# Reshaping a minibinder for an anti-sigma factor antagonist

The binder covers a mostly helical surface on the anti-sigma factor antagonist of *Actinokineospora spheciospongiae*, where nonpolar and small polar residues lie between charged edges. The 76-residue minibinder meets it with helices 1 and 2. Every structure and every effect on binding described here comes from computation rather than experiment.

Target sequence: MHGNLIDVRVDKTTSHVVVHISGELDMVTAPVVNTALDTATATSGDRALVIDLTALSFMGSTGLAMLLETRQRCVDNGRGFAVVSPSGSPPRRALEVTGLFPVMCVEETVTAGVRRTGMGGYVNGRTKPRPGG

Starting binder: MARTARRYLRLMEVLLDNLEKMLESGEGDPEDYREVEELLVEAARNIAKVLPDNPELVRRYRSKIRRFERILDQIR

Here is the predicted structure of the unmutated complex.
């Protein structure tokens, strides 16, 4: 059953939203992920977005195209963006071989991904000022 | 359908740029080329499934296919 091939979980905090994707991402399973990403971004204000691919066992052109669009939407809206994909994982290899690795703000762990968005989540790409102002 | 087609068209542009850079630099082993080629083929097949009757999108798709063919001639 294609419904058992993908699972998406969304964890929100005050500063970020983490979207955990597990299973296989292709054209058949993409609608589940699209809906979850659209909902998470629409309901989280300006929270940074972290896409966690740790448990994703397959990602082809569908997933790459989705990530590229999602990143662009984050950039357009001044939203922090990072991808979590551990070394040696299929999604990580796909990002590396395609030249998208440096573009996607890829980190090894969710903790690192959240930290990454704090550094790059400021409008216009400048280093985020210290809080408290 | 148009949003999905635009996603794949943007991906194809990125992948084609990547292949050209690997060719120009001479960097990239055969496995790298094969993997990017496979992703391009997959993207092209996926676009064909969702490509709307939109002359601009059809023109962009055909342009990317011709570019892909030219690049393949260079690595083969």
């Amino acid at each position: 059953m294609h419904g058992n091939l993908i699972d998406v979980r969304v964890d929100k905090t005050t500063s970020h939203v983490v979207v955990h994707i597990s299973g296989e991402l292709d054209m058949v399973t993409a609608p589940v992920v699209n809906t979850a990403l659209d909902t998470a971004t629409a309901t989280s204000g300006d929270r940074a977005l972290v896409i966690d691919l740790t448990a994703l066992s397959f990602m082809g052109s569908t997933g790459l195209a989705m990530l590229l669009e999602t990143r662009q939407r984050c950039v357009d809206n001044g939203r922090g963006f990072a991808v979590v994909s551990p070394s040696g994982s299929p999604p990580r290899r796909a990002l590396e071989v395609t030249g998208l690795f440096p573009v996607m703000c890829v980190e090894e762990t969710v903790t690192a991904g959240v930290r990454r968005t704090g550094m790059g989540g400021y409008v216009n790409g400048r280093t985020k000022p210290r809080p408290g102002g | 359908m148009a949003r999905t087609a635009r996603r794949y068209l943007r991906l194809m542009e990125v992948l084609l740029d990547n292949l050209e850079k690997m060719l120009e630099s001479g960097e990239g082993d055969p496995e790298d080329y094969r993997e990017v080629e496979e992703l391009l083929v997959e993207a092209a097949r996926n676009i064909a499934k969702v490509l709307p009757d939109n002359p601009e999108l059809v023109r962009r798709y055909r342009s990317k296919i011709r570019r892909f063919e030219r690049i393949l001639d260079q690595i083969r």

Each variant is made from the best design so far and compared with it.

## 1. How does L15F/N46I fare?

Predicted affinity decreases sharply. On binder helix 1, Phe15 keeps leucine's contact with target Thr98 and adds Leu64. On helix 2, Ile46 still touches target Met27 but cannot make asparagine's hydrogen bonds to Ser61 and Thr62. That loss may explain the result, as may phenylalanine's bulk.

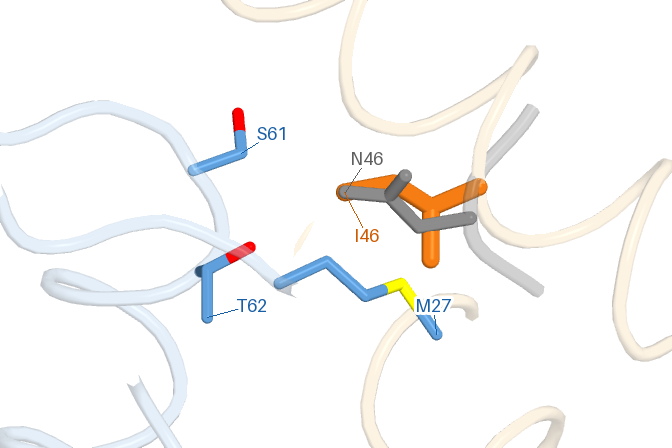
N46I beside target Met27, Ser61 and Thr62, with the old side chain gray, the new one orange and target residues blue. In every panel, a dashed line is a polar contact in that particular model; the text goes by what most predictions agree on, which may be fewer bonds.

## 2. What does Y8W/E35D do?

Computed binding goes down steeply. Trp8, on binder helix 1, retains tyrosine's packing but loses its hydrogen bond to target Thr62. On helix 2, the shorter Asp35 keeps the salt bridge to target Arg93 without reaching Val97. Binder Arg3 also loses both its salt bridges.

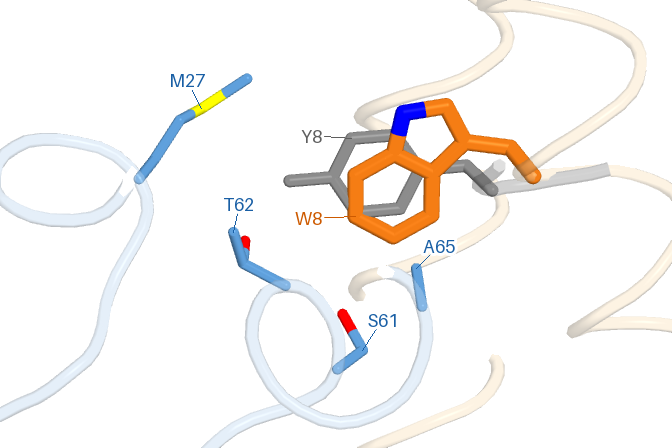
Y8W with target Met27, Ser61, Thr62 and Ala65.

## 3. What follows from the charge reversals R3D/E35R?

The variant is predicted to bind far worse. Binder Arg3 pairs with target Asp38 and Glu69, whereas Asp3 finds no lasting contact. Binder Arg35 trades the bridge to target Arg93 for a hydrogen bond to the Met59 backbone. Like charges plausibly repel at both sites.

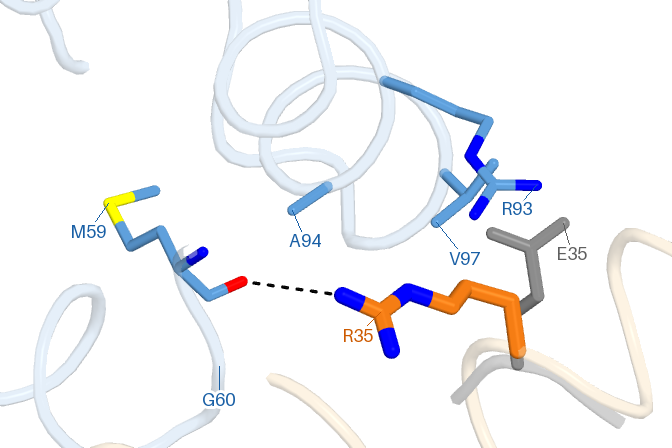
E35R with target Met59, Arg93 and Val97.

## 4. How does L11A/E35V compare?

It greatly underperforms in silico. Leu11, on binder helix 1, rests against target Ser61, Leu64 and Ala65; alanine reaches only Ala65, probably leaving nonpolar surface uncovered. Binder Val35 still touches target Val97 but has no charge to pair with Arg93.

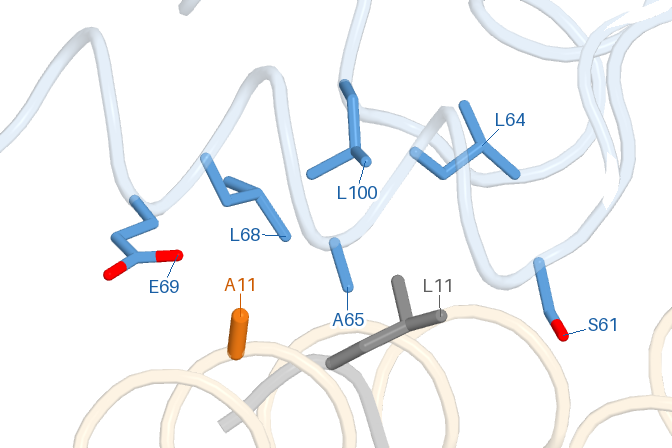
L11A with target Ser61, Leu64 and Ala65.

## 5. What is the effect of R7K/P55E?

Predicted affinity increases, and both replacements carry forward. Binder Lys7 preserves the salt bridge to target Glu69 and contact with Ala65, while giving up arginine's hydrogen bond to Asn34 and contact with Met66. Position 55, on binder helix 3, has no persistent target contact before or after. The contacts do not explain the gain.

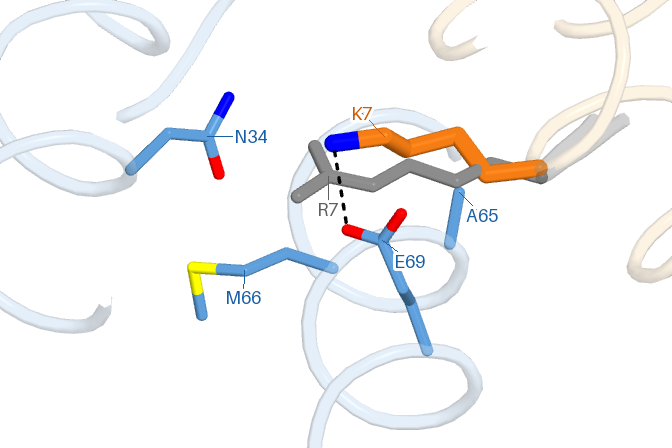
R7K with target Asn34, Ala65, Met66 and Glu69.

## 6. What happens with D32S/E35S?

Computed binding goes down. Both acidic residues on binder helix 2 form salt bridges with target Arg93, which short, neutral serines cannot do. Packing against target Val97 also thins. Leaving the arginine without these partners is a likely cost.

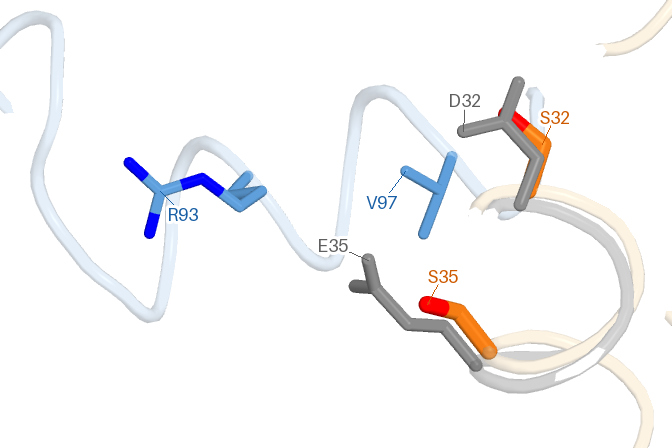
D32S/E35S with target Arg93 and Val97.

## 7. How does R3K/E42R perform?

It is predicted to impair binding severely, and the binder cannot be placed reliably. Glu42, on helix 2, ordinarily hydrogen-bonds to the backbone and side chain of target Ser61; arginine, a donor, seems a poor substitute for this acceptor. Binder Lys3 keeps its charge but may also contribute.

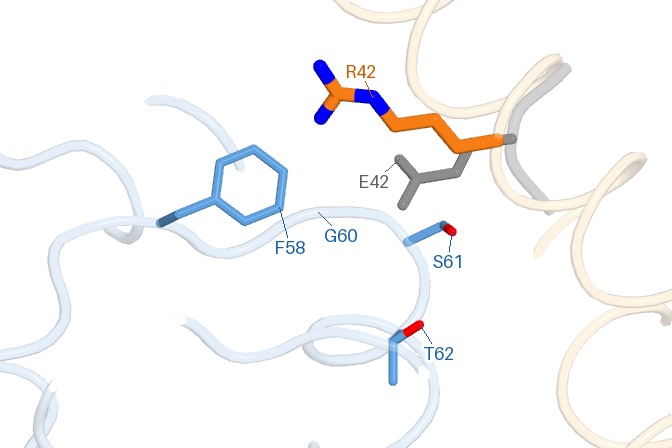
E42R with target Gly60, Ser61 and Thr62.

## 8. What comes of N18S/N46Q?

Predicted affinity decreases markedly. On binder helix 1, Ser18 shifts a hydrogen bond from the backbone of target Thr98 to that of Val97. Binder Gln46 keeps touching target Met27 but loses the bond to Ser61, suggesting that the amide's reach matters.

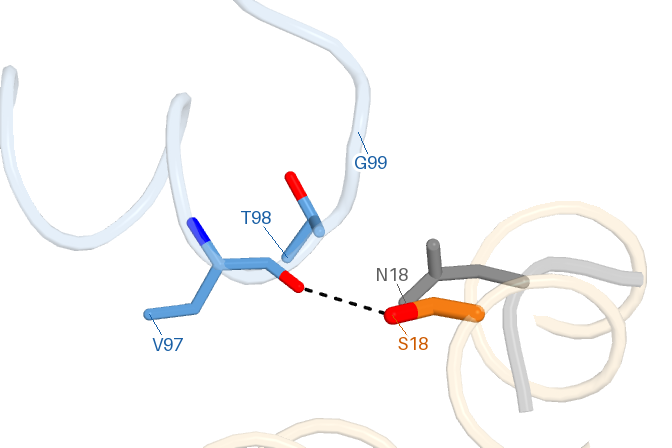
N18S with target Val97, Thr98 and Gly99.

## 9. How does L39K/A43L affect the design?

The variant is predicted to bind much worse, with no dependable arrangement on the target. On binder helix 2, the original Leu39 lies against target Gly60 and Leu64, while Ala43 grazes Ser61. A buried charge, crowding or both could be responsible.

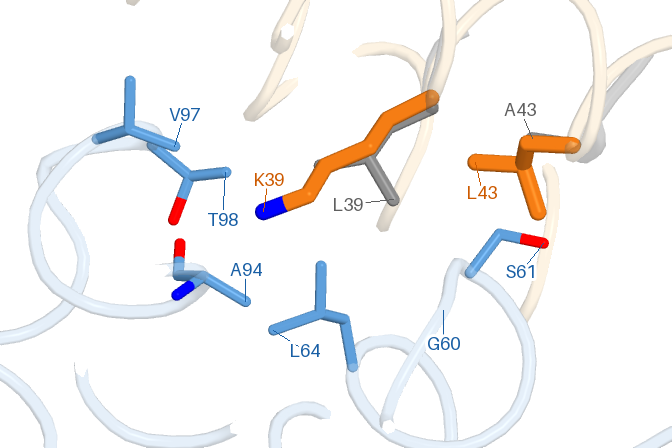
L39K/A43L, laid onto the earlier design's pose, with target Gly60, Ser61 and Leu64.

## 10. What about L39T/E42T?

Computed binding goes far down, and the binder's placement is uncertain. Threonine is probably too short to reproduce either leucine's packing against target Leu64 or glutamate's hydrogen bonds to Ser61.

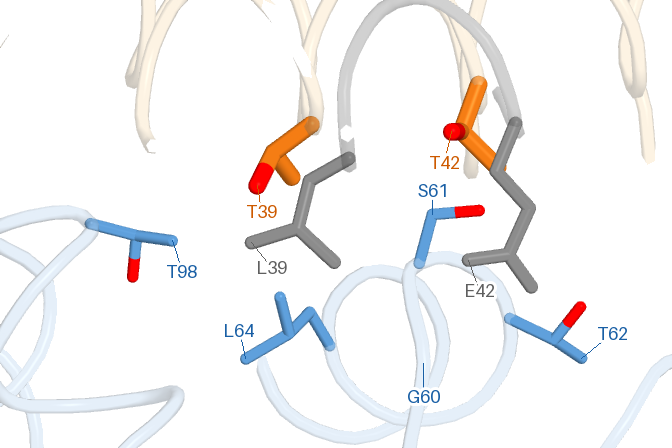
L39T/E42T with target Gly60, Ser61 and Leu64.

## 11. Where does N18D/L39F lead?

It underperforms badly in silico, yielding no trustworthy complex. Binder Asp18 cannot donate a hydrogen bond to the target's Thr98 backbone as asparagine can. Binder Phe39 stays nonpolar, but its ring may not fit beside target Gly60.

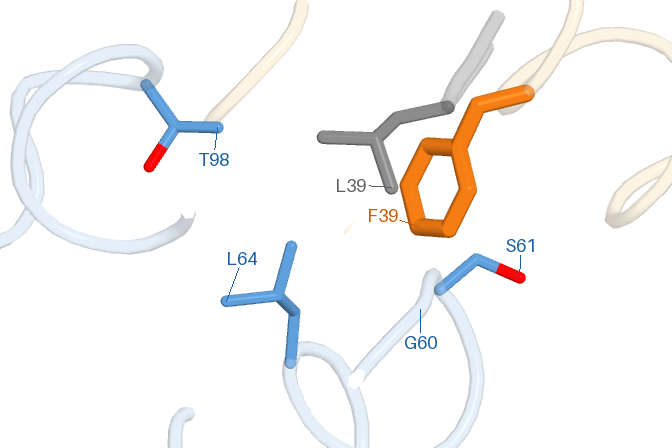
L39F, laid onto the earlier design's pose, with target Gly60, Ser61 and Leu64.

## 12. What does L11M/N46S change?

Predicted affinity decreases substantially. Binder Met11 retains target Leu64, Ala65 and Leu68 but loses Ser61. Binder Ser46 only brushes target Met27 and Thr62 and lacks asparagine's bond to Ser61. A looser fit there may be the cause, despite a new hydrogen bond from the binder's Ala43 backbone.

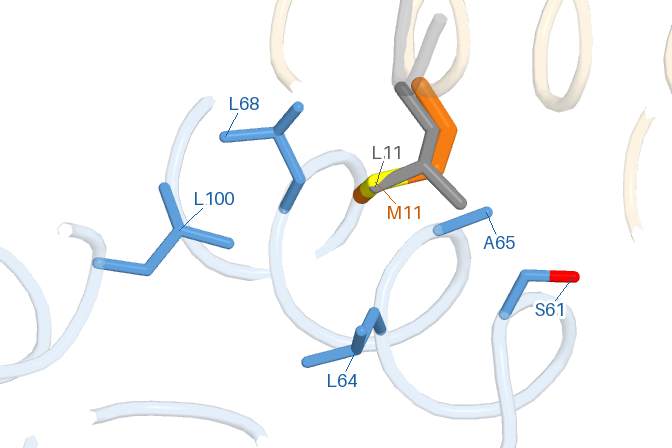
L11M with target Ser61, Leu64, Ala65 and Leu68.

## 13. How does Y8L/N18R fare?

It outperforms the best design so far in silico, and both replacements carry forward. Of tyrosine's contacts, binder Leu8 keeps only target Ala65. Binder Arg18 bonds to the backbone of target Val97 instead of Thr98 and lies along Thr98 and Gly99.

Binder Lys7, the Ala43 backbone and Asn46 also gain hydrogen bonds to target Asn34, Ser61 and Thr62, respectively. The helices may settle more snugly, though neither replacement can be credited alone.

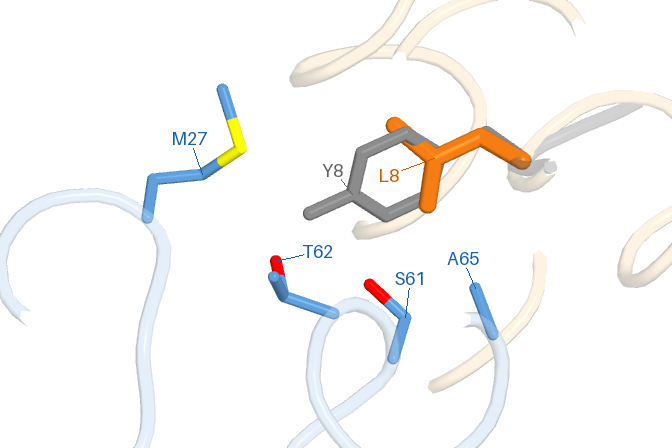
Y8L with target Met27, Ser61, Thr62 and Ala65.

## 14. What is the effect of L8T/E35Y?

Computed binding is essentially unchanged, so neither replacement is kept. Binder Thr8 scarcely reaches target Ala65, while Tyr35 lies against target Arg93, Ala94 and Val97. Binder positions 32 and 35 lose their bridges to Arg93, but binder Glu31 forms one, which may compensate along with the ring's packing.

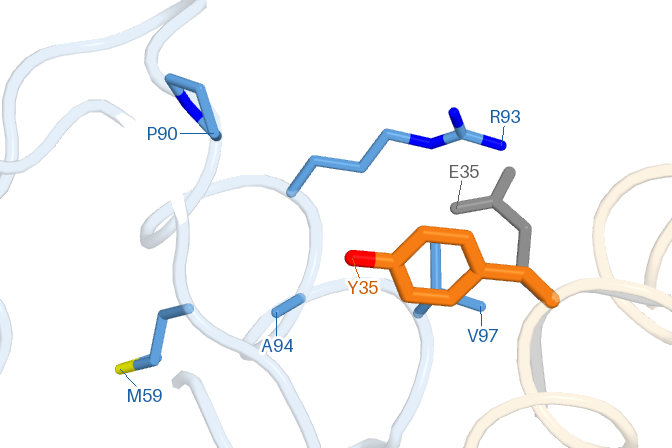
E35Y with target Arg93, Ala94 and Val97.

## 15. What happens with R18E/L39S?

The pair is predicted to impair binding greatly, leaving the binder's position unresolved. Glutamate cannot donate arginine's hydrogen bond to the target's Val97 backbone, and serine probably sacrifices leucine's packing against target Gly60, Ser61 and Leu64.

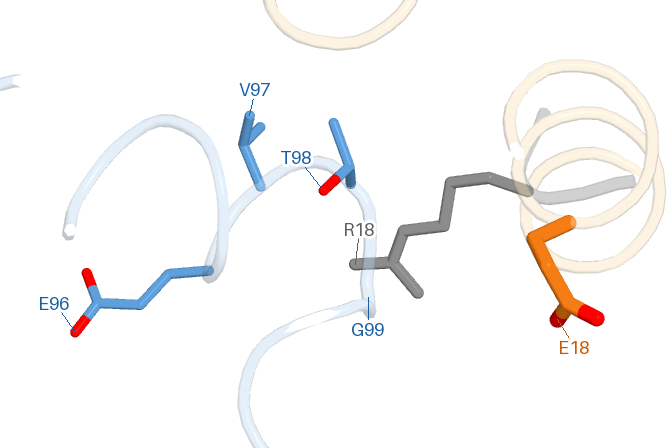
R18E, laid onto the earlier design's pose, with target Glu96, Val97 and Thr98.

## 16. How does D32Y/A43Y compare?

Predicted affinity decreases steeply, and no reliable complex emerges. Binder Tyr32 removes a charge that pairs with target Arg93. The binder's backbone at position 43 sits close enough to hydrogen-bond to target Ser61, so a ring there may clash.

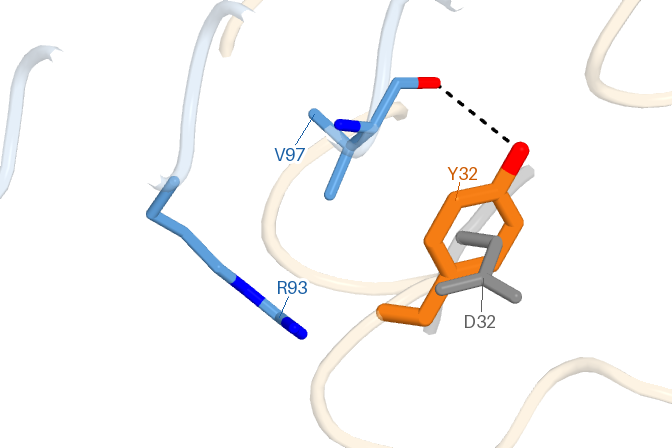
D32Y with target Arg93 and Val97.

## 17. What does R18K/A43K do?

The variant is predicted to bind far worse and has no well-defined placement. Binder Lys18 preserves the charge, though not arginine's flat hydrogen-bonding group. Binder Lys43 may crowd target Ser61, consistent with the other enlargements at that position.

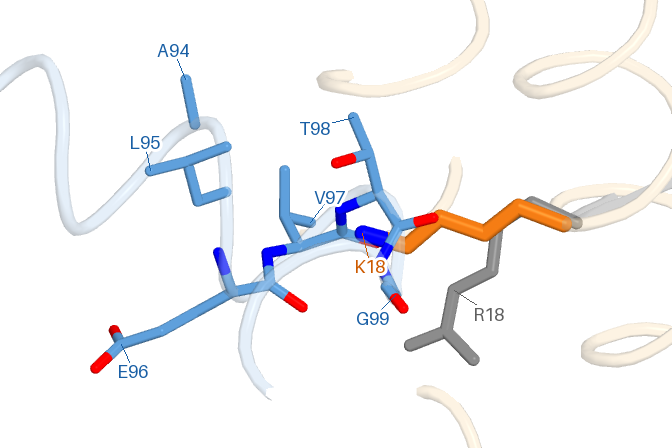
R18K, laid onto the earlier design's pose, with target Val97, Thr98 and Gly99.

## 18. How does L11F/R18T perform?

Computed binding goes down sharply. Binder Phe11 exchanges target Leu68 for Leu100, while Thr18 bonds to the target's Thr98 backbone and no longer reaches Gly99. Binder Leu39 loses touch with target Gly60, perhaps because the ring shifts the fit.

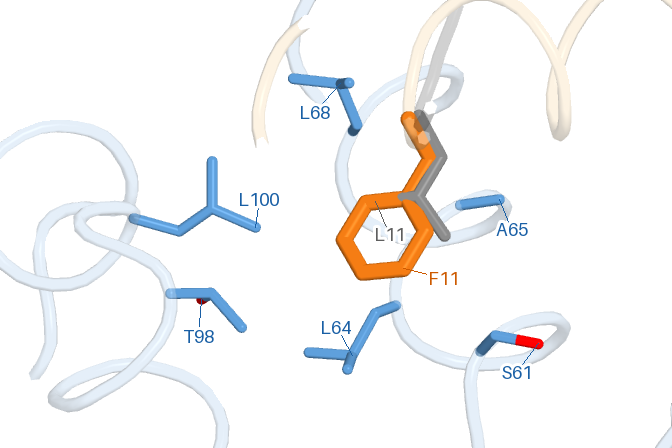
L11F with target Leu64, Leu68 and Leu100.

## 19. What comes of L8E/V36A?

It underperforms in silico. Binder Glu8 swaps packing against target Ala65 for hydrogen bonds to Ser61 and Thr62, while Ala36, on helix 2, loses most of valine's contact with target Val97. The new bonds may not repay the lost packing and the cost of stripping water from glutamate.

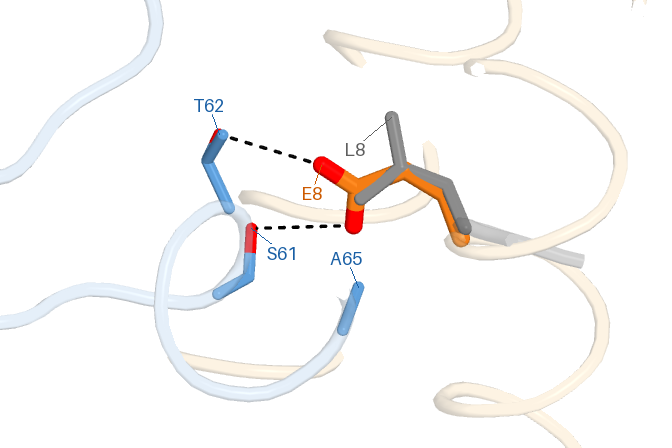
L8E with target Ser61, Thr62 and Ala65.

## What this target wants from a binder

The best design overall carries R7K/Y8L/N18R/P55E and is predicted to bind better than the start, with a confidently modelled interface.

Final binder: MARTARKLLRLMEVLLDRLEKMLESGEGDPEDYREVEELLVEAARNIAKVLPDNEELVRRYRSKIRRFERILDQIR

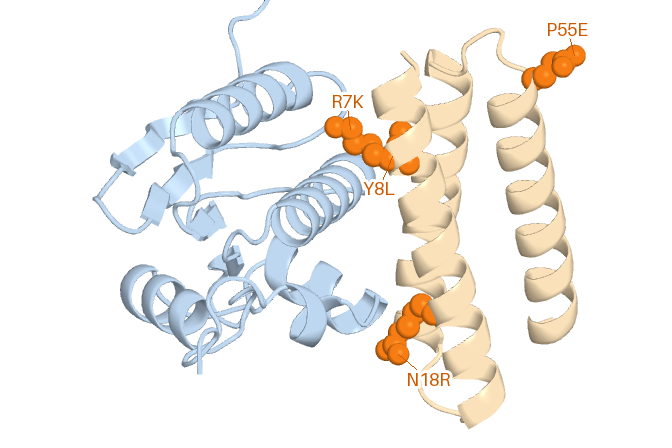
The final complex, with the target pale blue, the binder pale orange and side chains that differ from the start as orange spheres.

Because replacements come in pairs, preferences at single positions are inferences. Around target Gly60, Ser61, Thr62 and Leu64, the predictions favor leucines at binder positions 11 and 39, a small Ala43, and hydrogen bonds from Glu42 and Asn46.

At the edges, they favor positive binder residues at 3 and 7 facing the target's Asp38 and Glu69 patch, an acidic partner for target Arg93, and binder Arg18 and Val36 against the target's Val97 to Gly99 stretch. Binder position 8 can be as modest as leucine or threonine, and tyrosine appears tolerable at 35 when another acid bridges to target Arg93.

The predictions argue against enlarging binder position 43, changing the size or polarity of Leu11 and Leu39, disturbing the hydrogen bonds to target Ser61, or reversing the paired charges at the edges.